Client: The target is mycothiol acetyltransferase: MSSTELRIVAMKSEYASEITRWRYDGIYSFYGHDGSDPDSYMDGMHYACVGGNANLIGYFCFGEDARIPTVEKDVYEEGFTDIGLGMKPELCGNGLGSAFLGAGLDFARKNLGIGNFRLSVAAFNERAVKVYARAGFVTVREVTNAYYKNKFHIMTLEGRSEA

The starting nanobody, numbered sequentially, is: EVQLVESGGGVVQPGGSLRLSCAASGSSIKNAVMAWYRQAPGKQRELVALIFNRGKTLSADSVKGRFTISRVNAKDTVYLQMNSLRPEDTALYYCYMLQLDEEGYSGYWGQGTLVTVSS

Folding the sequences together gives this model.
Amino acid sequence: MSSTELRIVAMKSEYASEITRWRYDGIYSFYGHDGSDPDSYMDGMHYACVGGNANLIGYFCFGEDARIPTVEKDVYEEGFTDIGLGMKPELCGNGLGSAFLGAGLDFARKNLGIGNFRLSVAAFNERAVKVYARAGFVTVREVTNAYYKNKFHIMTLEGRSEA
Amino acid sequence: EVQLVESGGGVVQPGGSLRLSCAASGSSIKNAVMAWYRQAPGKQRELVALIFNRGKTLSADSVKGRFTISRVNAKDTVYLQMNSLRPEDTALYYCYMLQLDEEGYSGYWGQGTLVTVSS
Repeated sequence: MSSTELRIVAMKSEYASEITRWRYDGIYSFYGHDGSDPDSYMDGMHYACVGGNANLIGYFCFGEDARIPTVEKDVYEEGFTDIGLGMKPELCGNGLGSAFLGAGLDFARKNLGIGNFRLSVAAFNERAVKVYARAGFVTVREVTNAYYKNKFHIMTLEGRSEA
Repeated sequence: EVQLVESGGGVVQPGGSLRLSCAASGSSIKNAVMAWYRQAPGKQRELVALIFNRGKTLSADSVKGRFTISRVNAKDTVYLQMNSLRPEDTALYYCYMLQLDEEGYSGYWGQGTLVTVSS
């Protein structure tokens, strides 16, 4: 994949507004952003990912906002930074997932000093789980979403300790 | 051109405190992610603490509860309050600035300030 096609940039209101209008098909409508306030993406913790024409590809979020509410306790142990991400619906399923994920991880490693990543992904999202597994994430726990009651994988990607 | 100047390093006994400062010039820090890294002799540079432009922070596990990063955007200055210092905190401490805009990002490093924790 040409890395010149994906850039991490500051979130801006136009991108945030676009994200709140995204709609996903079928079971993936679970991830829809209906009724979301665009200002929630302007919190300094969200970053946009754009293509060569500054077209929005997706976003990344770093920190506790990437967590989900769980029935289980003590799910999110220290030592990892939670990452959230979403790719534009029209681009899902077109082979971009690994390149998109890679752009966010590379940015975080080089510029935010993050080496140990964690994410929470719905178990039914087999497409995303495969992308994360190819990148080296491993499932360390399965949990239940406290609100929707469906299963989630908690996956981690550990970096080498390079001190 | 962006420049970062650290100050406040020195020699301190175990259990002591220091406050590091990083003054930025050539650009505002208002929309930047700011961080402190450290590098001990023979070790790779590691993140100590990071503060996002809206004030959220991340810290290395080894310093949680002891070190606090803060920012005063009006002064274009970032601070690292270091309490309960230990010999293993001895290192050269670097300020880091990550600027992002609609076109991309750029990172800038200071030259560092030395902290020595010894009895």

Consultant: All structures and effects here come from computation, not experiment.

Client: The first variant changes the binder's L to E at position 50, L to T at 98 and G to A at 104. L50 rests against target L112, L98 against F107 and N111, and G104 grazes I8 and V9. Will it engage the target more strongly?

Consultant: No, far less strongly, by prediction. No reliable pose emerges. Putting polar groups against hydrophobic L112 and F107 of the target is a plausible cause.

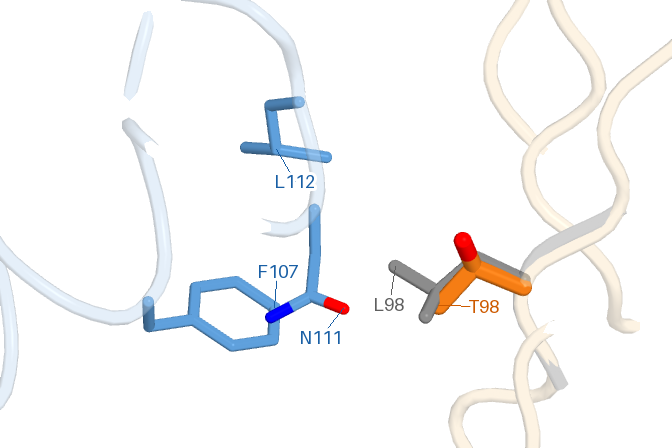
L to T at 98, overlaid on the earlier pose near target F107, N111 and L112, with the old side chain gray, the new orange and target residues blue. Only one of the repeated predictions is pictured each time, with dashes for its possible hydrogen bonds; the text goes by what most predictions agree on, which may be fewer bonds.

Client: Take L to N at position 98 and E to M at 102, where E102 forms a salt bridge with target K12. Does the binder stick better?

Consultant: No, predicted binding is much worse, with no dependable pose. Asparagine probably suits target F107 poorly, and methionine cannot form the salt bridge, but their effects are inseparable here.

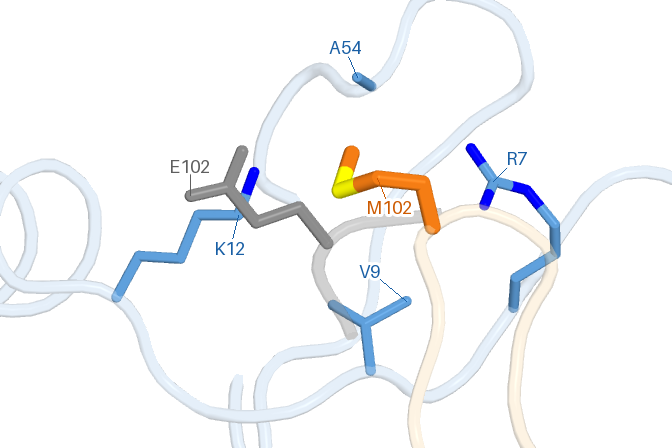
E to M at 102, near target R7, V9 and K12.

Client: Consider V to D at position 33 and F to L at 52. V33 skims target Y47 and L112, while F52 lies against both and M45. Does binding rise?

Consultant: No, it is predicted to fall sharply, and the binder finds no convincing placement. Aspartate may be costly beside this hydrophobic patch, though the lost ring could also matter.

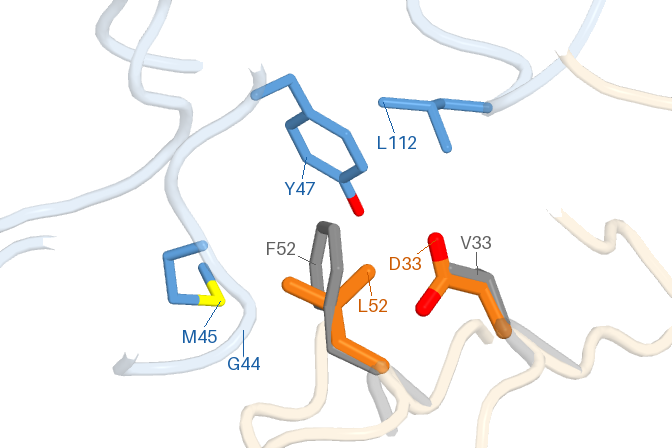
F to L at 52 and V to D at 33, overlaid on the earlier pose near target M45, Y47 and L112.

Client: D101 makes a backbone-to-backbone hydrogen bond with target A10. Would D to T at position 101, with G to A at 104, hurt the grip?

Consultant: Yes, it would weaken predicted binding. The backbone bond survives, A104 grazes only target V9, and binder L100 gains contact with V9. These contacts don't explain the decline.

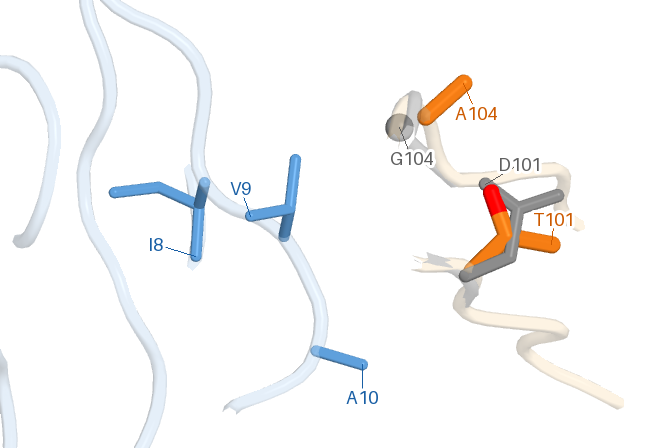
D to T at 101 and G to A at 104, near target I8, V9 and A10.

Client: Y105 nestles against target I8, F107 and N111, hydrogen bonding to the last. Does Y to R at position 105, with F to K at 52, strengthen or weaken the complex?

Consultant: It greatly weakens the modelled complex, leaving no trustworthy pose. Both substitutions put positive charge against largely hydrophobic surfaces, which likely accommodate it badly.

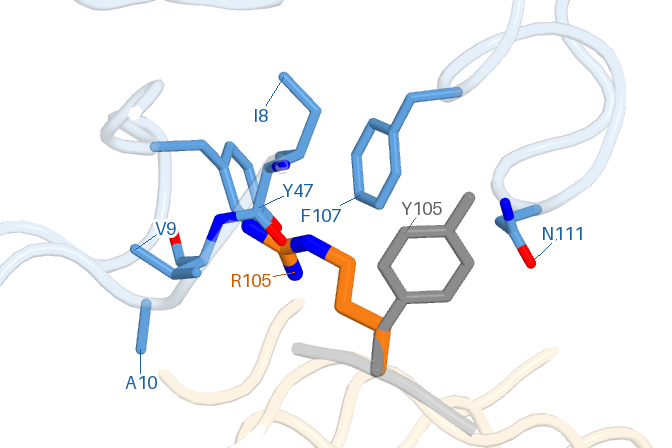
Y to R at 105, overlaid on the earlier pose near target I8, F107 and N111.

Client: L58 touches target T81 and I114. Will L to R at position 58, with F to A at 52, make the binder engage more strongly?

Consultant: Yes, more strongly in the prediction, and this becomes the baseline. A52 sits against target G44 and M45. R58 keeps I114 and hydrogen bonds to the target's L112 backbone, while binder K56 gains a salt bridge with target D43. The new polar contacts may outweigh the lost ring.

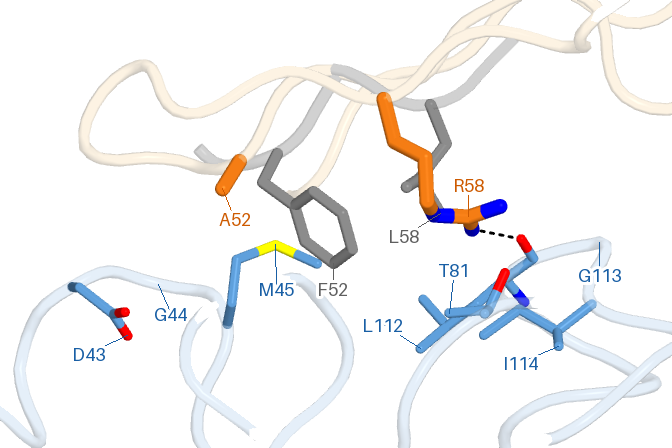
F to A at 52 and L to R at 58, near target G44, M45, L112 and I114.

Client: L50 now contacts target M45 and L112, and D101 still pairs with A10. Does L to I at position 50, with D to R at 101, improve binding?

Consultant: No, computed binding is worse. R101 keeps the backbone bond, but I50 loses target M45. Isoleucine's branching may fit less well, or the charge reversal may be responsible.

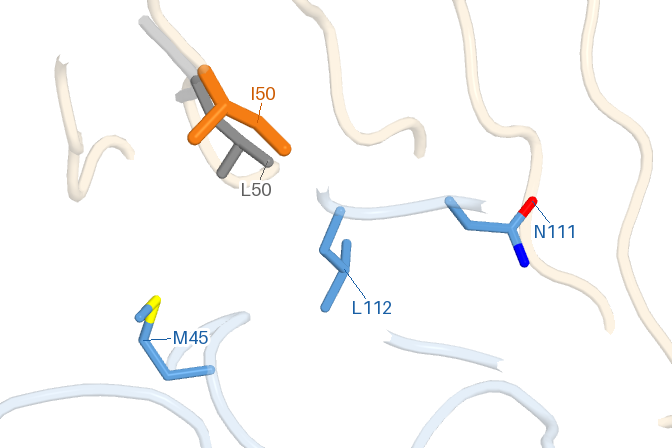
L to I at 50, near target M45, N111 and L112.

Client: Determine whether binding rises after L to E at position 50 and E to D at 102, the residue bridging to target K12.

Consultant: No, it falls steeply in the model. E50 hardly reaches target L112, and the shorter D102 loses the salt bridge. Binder R58 gains a hydrogen bond to target T81, but binder Y96 stops packing against N111. I suspect the carboxylate beside hydrophobic L112.

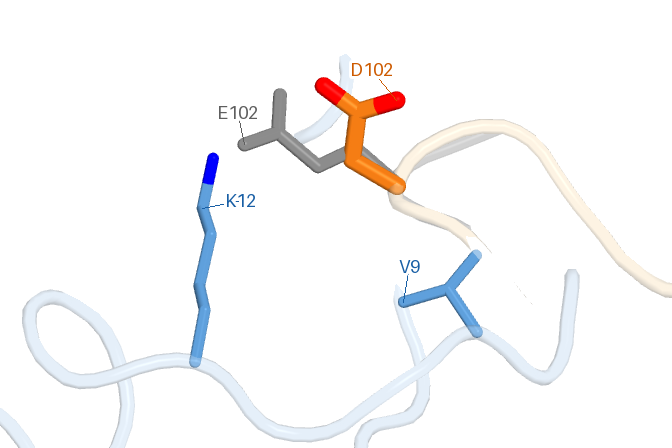
E to D at 102, near target V9 and K12.

Client: R54 touches target M42 and D43, hydrogen bonding to M42's backbone. Would R to G at position 54 hurt the grip, alongside L to V at 98 and Y to H at 105, both against target F107 and N111?

Consultant: Yes, predicted binding would weaken greatly. G54 retains only glancing contact, and V98 loses target F107. H105 still touches F107 and hydrogen bonds to N111, adding a bond to the target's I8 backbone. Smaller side chains probably sacrifice too much packing.

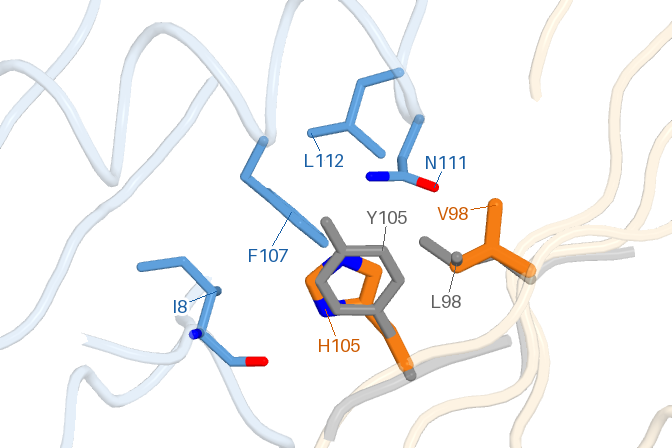
Y to H at 105 and L to V at 98, near target I8, F107 and N111.

Client: Does R to K at position 54, beside target M42 and D43, with E to D at 102, beside K12, strengthen or weaken the complex?

Consultant: It strengthens the predicted complex, giving a new baseline. K54 keeps only target D43, D102 loses the salt bridge, and binder Q44 gains a hydrogen bond to the target's E162 backbone. The contacts don't readily explain the gain, but the bridge looks dispensable, which points further toward E50 in the earlier pairing.

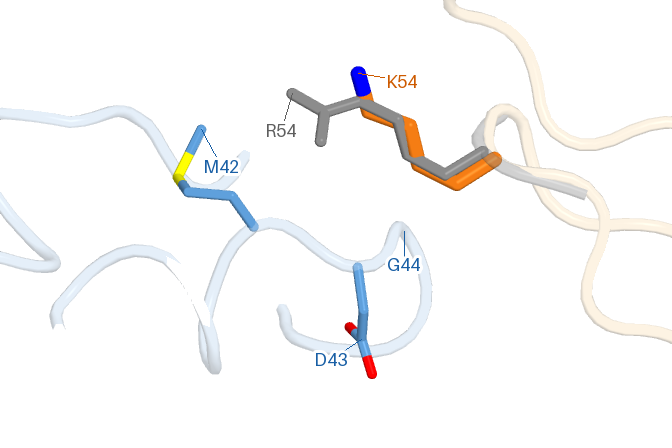
R to K at 54, near target M42, D43 and G44.

Client: N53 brushes target G44, and E103's backbone hydrogen bonds to target R7. Will N to R at position 53 and E to N at 103 make the binder engage more strongly?

Consultant: No, far less strongly, the model suggests. R53 makes only faint contacts, and N103 keeps the backbone bond. Binder D102 gains a salt bridge with target K12, while Q44 loses its bond. Removing negative charge near target R7 might hurt, but the cause is unclear.

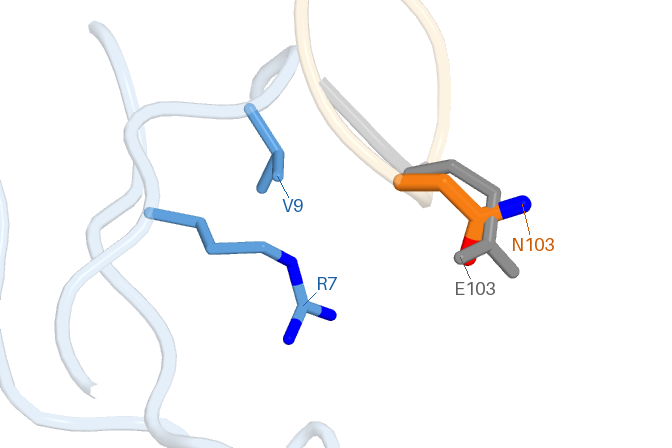
E to N at 103, near target R7 and V9.

Client: L100 sits among target A10, Y47 and F107. Does L to R at position 100, with E to L at 103 beside target R7, help the binder stick?

Consultant: No, predicted binding is far worse, without a credible pose. Arginine probably fits that hydrophobic site badly, although the second substitution may contribute.

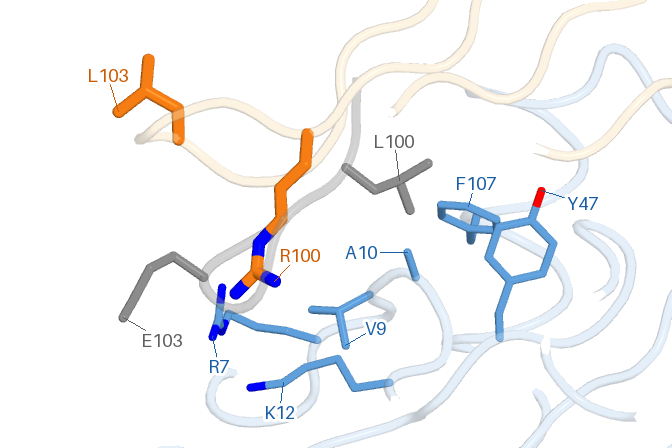
L to R at 100 and E to L at 103, near target R7, A10, Y47 and F107.

Client: Consider R to Y at position 58, E to D at 103 and Y to T at 105. R58 holds the target's L112 backbone and I114, E103 bonds to R7, and Y105 covers I8, F107 and N111. Does binding rise?

Consultant: No, computed binding falls substantially. Y58 hydrogen bonds to target T81 instead, D103 keeps its backbone bond, and T105 touches only F107. Binder Y96 also loses its hydrogen bond to target N111. Reduced coverage of that helix is a likely contributor.

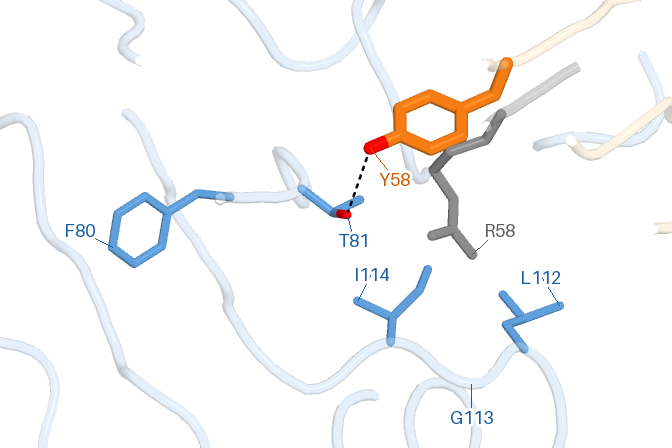
R to Y at 58, near target T81, L112 and I114.

Client: Y96 leans on target N111 and hydrogen bonds to it, while D102 skims R7, V9 and K12. Would Y to N at position 96 and D to N at 102 hurt the grip?

Consultant: Yes, the expected weakening is large. N96 scarcely reaches target N111, and N102 remains peripheral. Binder E103 gains a salt bridge with target R7, while Q44 loses its bond. The missing tyrosine seems the likelier cause.

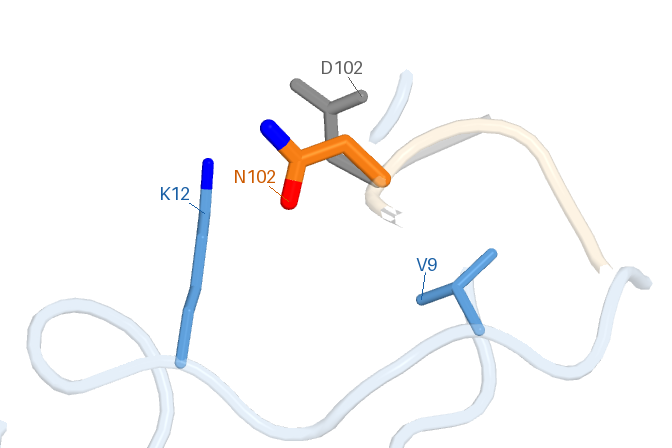
D to N at 102, near target V9 and K12.

Client: Take A to Y at position 52, N to S at 53 and G to D at 107. A52 touches target G44 and M45, N53 brushes G44, and G107 has no steady contact. Does this strengthen or weaken the complex?

Consultant: It strengthens the modelled complex and becomes the baseline. Y52 lies against target M45 and L112, S53 stays peripheral, and D107 hydrogen bonds to target N111. Binder V33 now reaches target L112, and R58 adds a bond to the target's G113 backbone. A few contacts elsewhere disappear, but fuller hydrophobic coverage and the added bonds plausibly compensate.

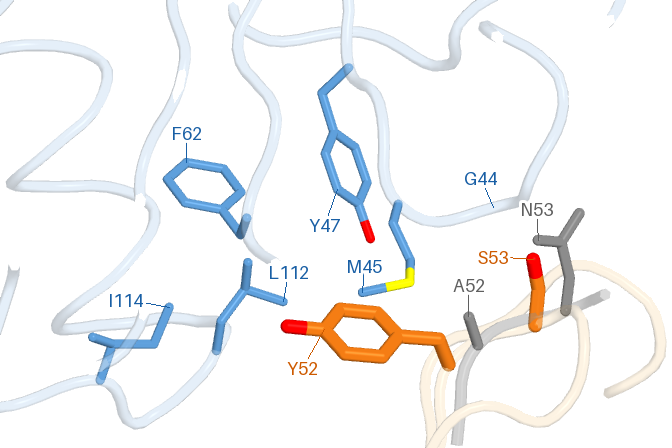
A to Y at 52 and N to S at 53, near target G44, M45 and L112.

Client: L98 and Y105 both still touch target F107 and N111. Will L to Q at position 98 and Y to W at 105 make the binder engage more strongly?

Consultant: No, much less strongly by prediction, with no reliable pose. Glutamine may be too polar there, or tryptophan too bulky.

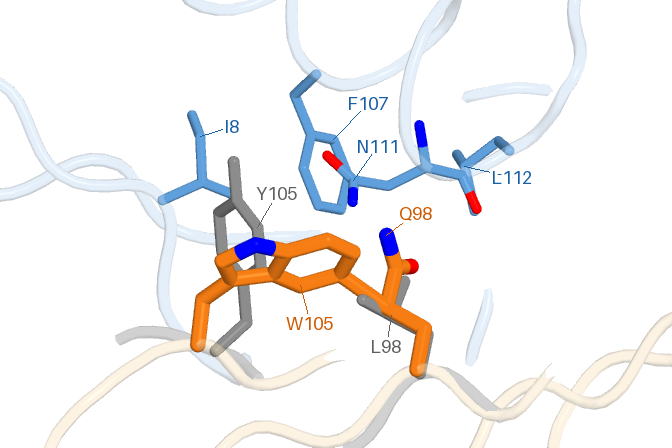
Y to W at 105 and L to Q at 98, overlaid on the earlier pose near target I8, F107 and N111.

Client: Which design is best overall?

Consultant: The current baseline, predicted to be far better than the start, with a confidently modelled interface. It carries Y52, S53, K54, R58, D102 and D107: EVQLVESGGGVVQPGGSLRLSCAASGSSIKNAVMAWYRQAPGKQRELVALIYSKGKTRSADSVKGRFTISRVNAKDTVYLQMNSLRPEDTALYYCYMLQLDDEGYSDYWGQGTLVTVSS

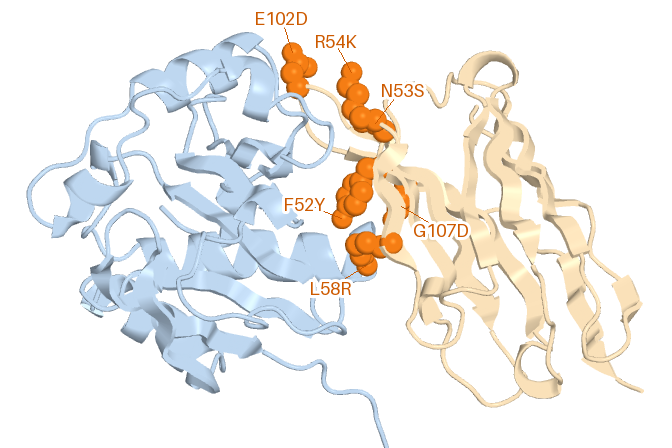
The final complex, with the target pale blue, the binder pale orange and changed side chains as orange spheres.

Client: What does this target want from a binder?

Consultant: The predictions favor hydrophobic coverage edged with hydrogen bonds, though substitutions always came in groups, so individual credit is uncertain. Binder L98, L100 and Y105 cover target F107, while V33, L50 and Y52 cover target L112. Position 52 also tolerates alanine alongside R58.

For polar contacts, they favor binder Y96, Y105 and D107 bonding to target N111, R58 reaching the target's L112 and G113 backbone, and K54 beside target D43. The binder backbone at 101 and 103 holds target A10 and R7, while a salt bridge to target K12 appears optional.

They disfavor charge at binder positions 33, 50 and 100, smaller or polar replacements for L98, and loss of the tyrosines at 96 and 105.